The target is a DUF3617 domain-containing protein from Vibrionaceae, possibly just one domain of it. The site consists mostly of strands, whose backbone a nanobody can pair with through hydrogen bonds.

Target sequence: MKRKLLGLLMFSFPCLALSSGGYEVSVMVKDAEKELIFPSLEMPFFGQTVISHAGDCAYSGKLTQESETTIRLEGKMSCHYKEGDSFMDMPALSLDGSGQVASIELGDGDAHMWKYNVEVKPIN

Starting nanobody, numbered sequentially rather than by an antibody scheme: QVQLVESGGGLVQPGGSLRLSCAASGFTFSKYIMNWVRQPPGKGLEWVSGILHNGKVSVYADSVEGRFTIIRDNDKKMVYLQMTSLKTEDTAVYYCAKDSSEKSNRFSLDFDHEGQGTQVTVSS

Co-folded model of the target and the binder:
Amino acid sequence: MKRKLLGLLMFSFPCLALSSGGYEVSVMVKDAEKELIFPSLEMPFFGQTVISHAGDCAYSGKLTQESETTIRLEGKMSCHYKEGDSFMDMPALSLDGSGQVASIELGDGDAHMWKYNVEVKPIN
Amino acid sequence: QVQLVESGGGLVQPGGSLRLSCAASGFTFSKYIMNWVRQPPGKGLEWVSGILHNGKVSVYADSVEGRFTIIRDNDKKMVYLQMTSLKTEDTAVYYCAKDSSEKSNRFSLDFDHEGQGTQVTVSS
């Protein structure tokens, strides 16, 4: 009897969607007087925090798989200003995994607007 | 003309779940960003979540991230808010709101129509 037939790998091949090439994330943040363009973040794995720097600020991004077709981007920004440190949690984004561009404009009426622009695209 | 009708509110215990619905009519629903906003007792309006006209990007306020899910059905002209892990702080009148701009990728607080709202009360 031949016991090495177990190496034939006739088991149903598990679909490993976890490492499908990853994503590139491009981020711009505009506060009324400052525009911060962060160098692109390459995120080859879900659940990993990746950091990019612009000016006095660091953007920390994390992608997680939300479903078979959607991903979630969580962003945090920290800045070291002369007047002190600041921290901001960006609005969370749930995105279709085919590549998307969105901008979020948040403000306290017409006097002040900040903008969070995000492009998320698959790495081929 | 444009009508937005919210439903599905009610009384629920902390940790509970509810699903809100918004039926839309009188405009080309599939061309517009749809939003949920809420008004807690004695407070102003607070934006909760938004979803692109094509459903491919959803955005969430930090206070509801990970607990709420916005969903749209363009064939049925419906938008939903699935709420889980409800807290007493989620007590509010919830409104469905239509963005003023056609086929925009820009989430803003520029709404031209809201419904009458549905009451959500989270209390033990």

All structures here, and all verdicts on binding, are computed rather than measured.

Initially, binder Lys56, Ser58 and Tyr60 pair with the backbone of target Asp96, Ser94 and Ala92, while binder Asn105 and Phe107 pair with the strand spanning target Ser103 to Glu105. Each round mutates the reference, the best design so far.

What do S58Y, V59D and N105M do together? They are expected to hurt badly, and no reliable pose emerges. Binder Val59 rests against target Leu93 and Ile104, where a charged aspartate plausibly fits poorly, though the other mutations may share the blame.

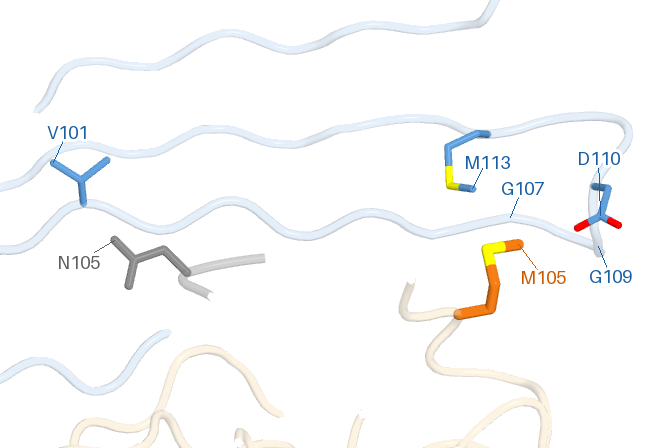
N105M is overlaid on the reference pose near target Val101, Asp110 and Met113, with the old side chain gray, the new orange and target residues blue. Dashes in these pictures mark polar contacts in a single prediction; the discussion ignores those that don't recur across predictions.

How about H53Y with R106T? This is a better predicted binder and becomes the reference. Binder residue 106 gives up its salt bridge to target Glu105, but as threonine it lies against both Ser103 and Glu105. Threonine's preference for strands may suit this pairing. Binder residue 53 makes no steady contact either way, yet its contribution cannot be excluded.

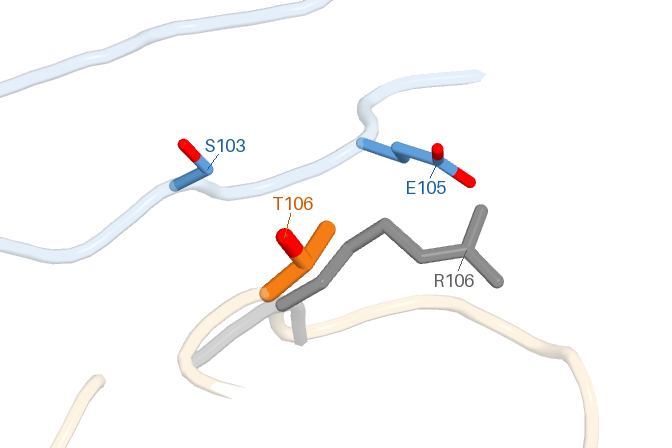
R106T is shown with target Ser103 and Glu105.

Where do S58I, N105I and F107R lead? To a far poorer predicted binder, which cannot be placed with confidence. All three original residues bond to the target backbone, and binder Phe107 also presses against target Ile104, a nonpolar partner that probably suits arginine poorly.

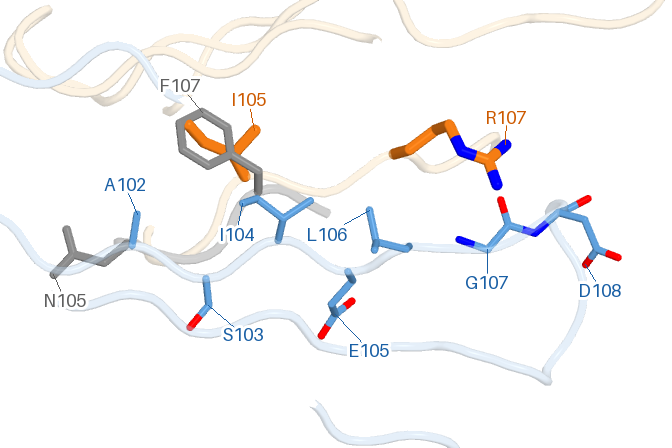
F107R and N105I are overlaid on the reference pose along target Ala102 to Asp108.

What would you expect from F107W, S108G and L109S? Predicted binding falls sharply, leaving no dependable pose. Tryptophan may be too bulky where binder Phe107 meets target Ile104, and glycine may loosen the loop where binder Ser108 meets target Glu105.

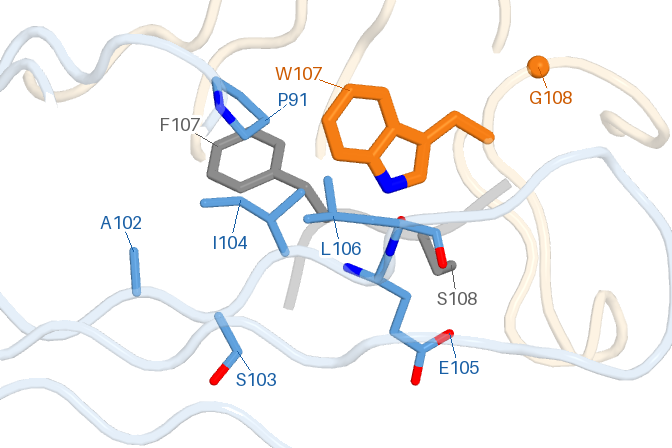
F107W and S108G are overlaid on the reference pose near target Pro91, Ile104 and Glu105.

Do L52I and N105R help or hurt? They are expected to hurt, so neither is kept. Binder Arg105 retains the backbone bond to target Ser103 and adds hydrogen bonds to Gln100 and the Val101 backbone. Binder Ile52 grazes target Gln100, and binder Lys103 gains a salt bridge to target Glu105. These added contacts do not explain the decline.

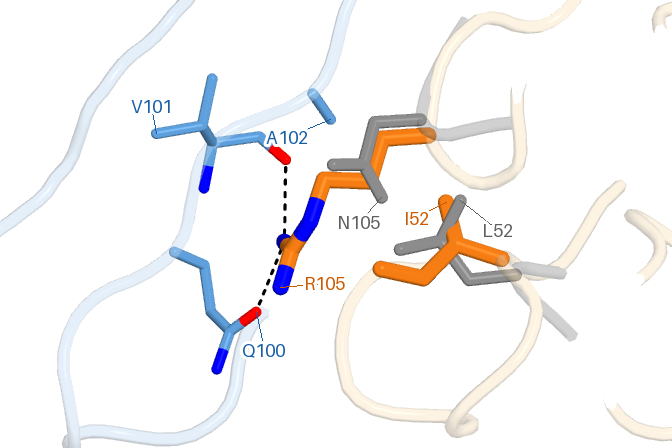
N105R and L52I are shown with target Gln100, Val101 and Ala102.

What happens with N105L and F107A? The pair is expected to hurt greatly, and the pose becomes uncertain. Alanine can still make backbone bonds, but lacks the ring that covers target Ile104 and may hold the pairing in place.

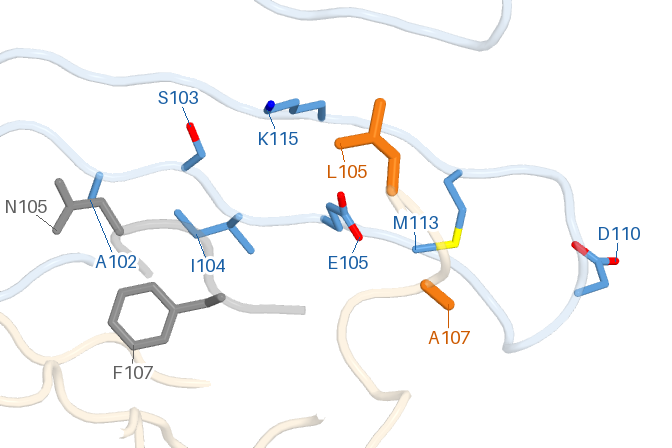
N105L and F107A are overlaid on the reference pose near target Ala102 to Glu105.

How do K56R and T106R fare? They give a much poorer predicted binder with no trustworthy pose. Binder Lys56 normally lies against target Asp96 and Gln100. Since the starting design accommodates Arg106, suspicion falls on arginine's broader tip at binder position 56, though that mutation is not tested alone.

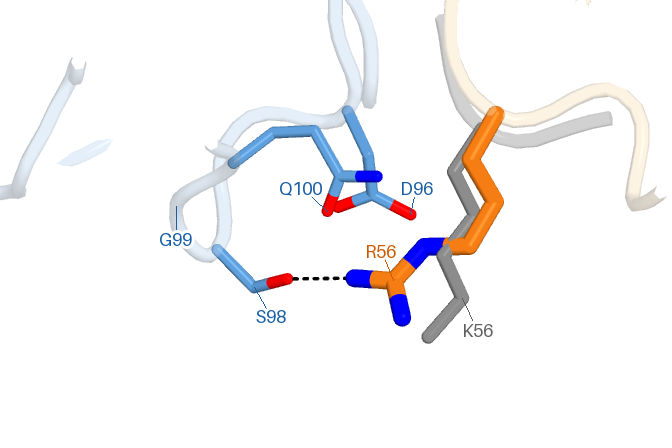
K56R is shown with target Asp96, Ser98, Gly99 and Gln100.

And K31N, S100P and N105R? These are expected to help, and all three enter the reference. Binder Arg105 again reaches target Gln100 and the Val101 backbone, while binder positions 31 and 100 have no steady contact before or after. The same arginine bonds appear in the unfavorable round with L52I, so the accompanying mutations evidently matter; proline might stiffen the binding loop.

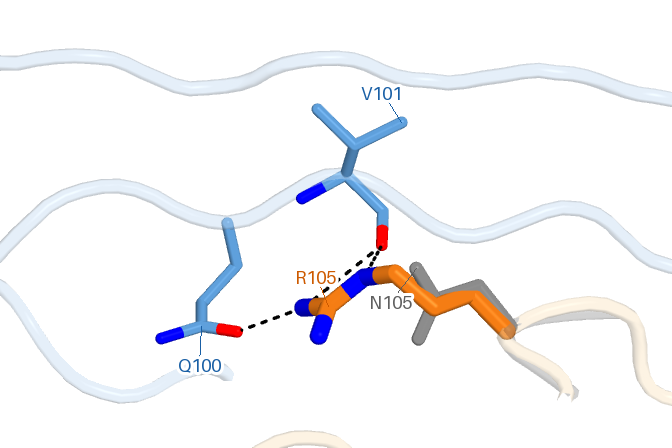
N105R is shown with target Gln100 and Val101.

What comes of K103L and S108R? A better predicted binder results, and it takes over as reference. Binder residue 103 has no steady contact, and 108 only brushes target Glu105, as before. The benefit may be indirect: binder Leu109 now settles against target Ile104 and pairs with the Glu105 backbone, although binder Val57 loses touch with target Ala102.

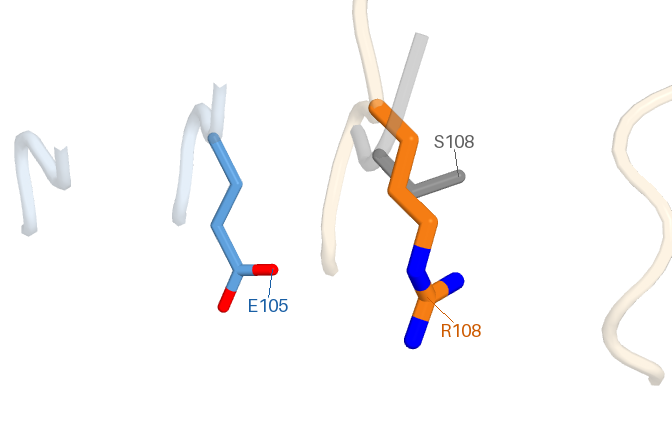
S108R is shown with target Glu105.

Which way do R105S and T106R move things? Predicted binding drops steeply. Binder Ser105 loses the hydrogen bonds to target Gln100, Val101 and Ser103. Binder Arg106 restores the salt bridge to target Glu105, which apparently cannot compensate.

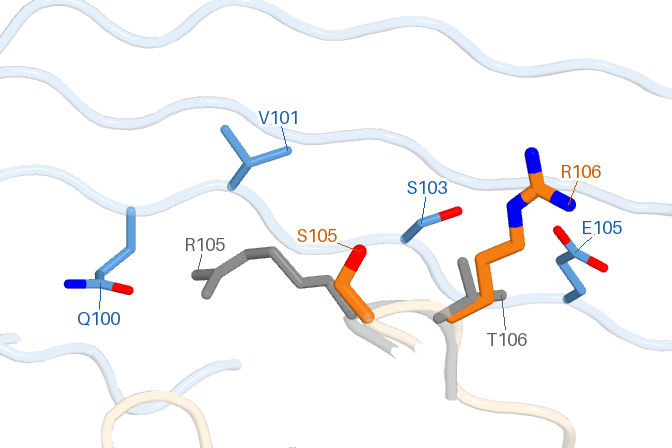
T106R and R105S are shown with target Gln100, Val101, Ser103 and Glu105.

What about L52V with D110N? This round is expected to hurt severely. Binder residue 52 loses its faint contact with target Gln100, as does binder residue 110 with target Leu106 and Gly107. Binder Arg105 also loses its bonds to target Gln100 and Val101, suggesting that peripheral residues help position the loop.

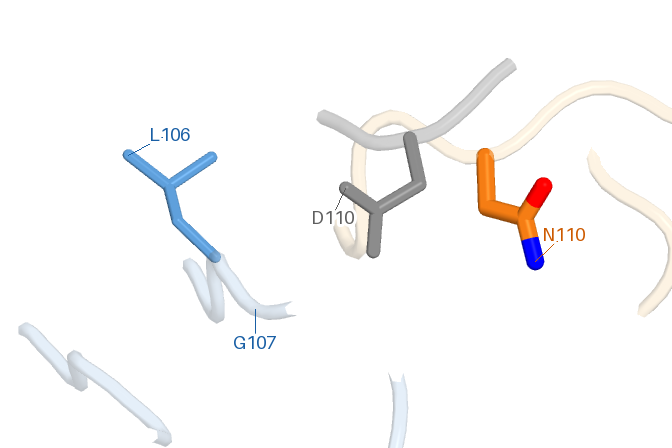
D110N is shown with target Leu106 and Gly107.

How does the design respond to R105N and L109R? It becomes a far poorer predicted binder. Binder Asn105 keeps only the backbone bond to target Ser103. Binder Arg109 merely skims target Ile104 and Leu106, where leucine fits closely, and loses the backbone bond to Glu105. A new salt bridge from binder Arg108 to target Glu105 does not rescue it.

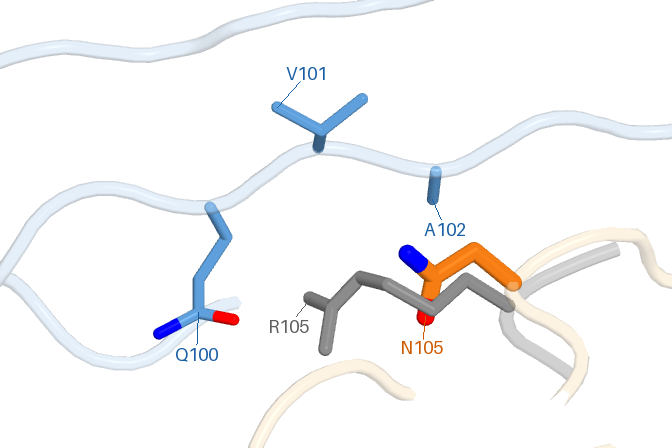
R105N is shown with target Gln100, Val101 and Ala102.

What follows from K56T and L109K? They are expected to hurt a great deal. Binder Thr56 preserves lysine's contacts and adds a hydrogen bond to target Gln100. Binder Lys109, however, leaves target Ile104, Glu105 and Leu106 for Gly107, making the loss of leucine the likelier cause.

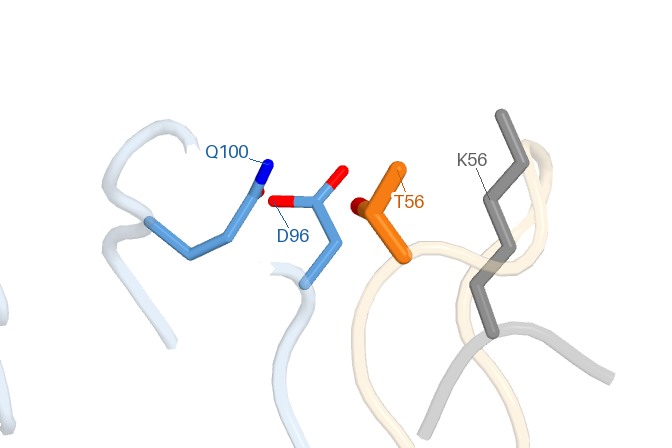
K56T is shown with target Asp96 and Gln100.

Where would you place F107S with D110N? Far below the reference in predicted binding, without a credible pose. Small, polar serine probably cannot replace binder Phe107 against target Ile104, but D110N also features in an earlier large decline.

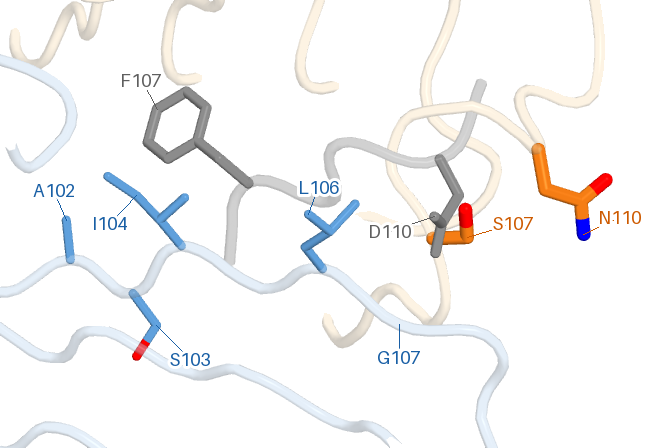
F107S and D110N are overlaid on the reference pose near target Ile104, Leu106 and Gly107.

What do you make of K56R, R105P and T106R? The result is a much poorer predicted binder whose placement is unresolved. Proline lacks both a backbone NH and the side chain that reaches target Gln100 and Val101. The two arginine mutations already fare badly together, so proline need not be responsible.

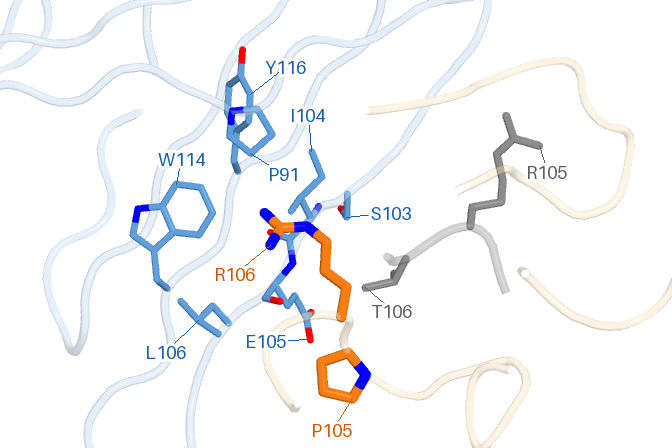
T106R and R105P are overlaid on the reference pose near target Ser103 to Leu106.

The best design is therefore the reference from round nine, a far better predicted binder than the start, with a confidently modelled interface. It carries K31N, H53Y, S100P, K103L, N105R, R106T and S108R.

Final sequence: QVQLVESGGGLVQPGGSLRLSCAASGFTFSNYIMNWVRQPPGKGLEWVSGILYNGKVSVYADSVEGRFTIIRDNDKKMVYLQMTSLKTEDTAVYYCAKDPSELSRTFRLDFDHEGQGTQVTVSS

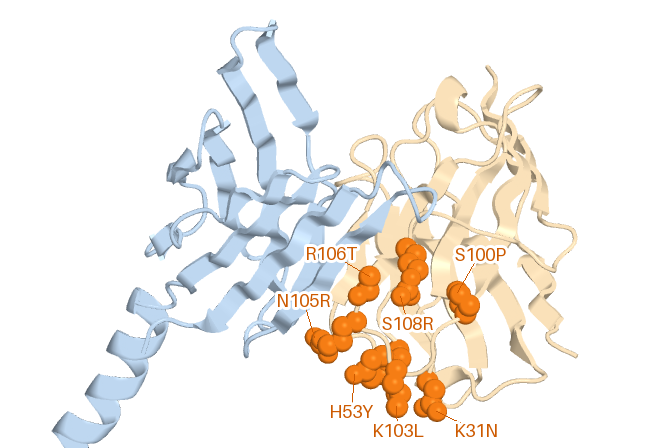
The final complex shows the target in pale blue, the binder in pale orange and side chains that differ from the start as orange spheres.

What, then, does this target want? The predictions favor backbone pairing along two stretches: binder positions 56, 58 and 60 with target Asp96, Ser94 and Ala92, and binder positions 105, 107 and 109 with target Ser103 and Glu105. They favor nonpolar side chains around target Ile104, supplied by binder Val59, Phe107 and Leu109. The preferred binder also keeps Lys56, has a compact threonine at 106 and, in the right surroundings, a long hydrogen-bond donor, arginine, at 105.

Because mutations always come in groups, these preferences are inferences. The predictions argue against putting charge at binder positions 59 or 109, replacing Phe107, disturbing Leu52 or Asp110, or sacrificing backbone pairing for a salt bridge to target Glu105.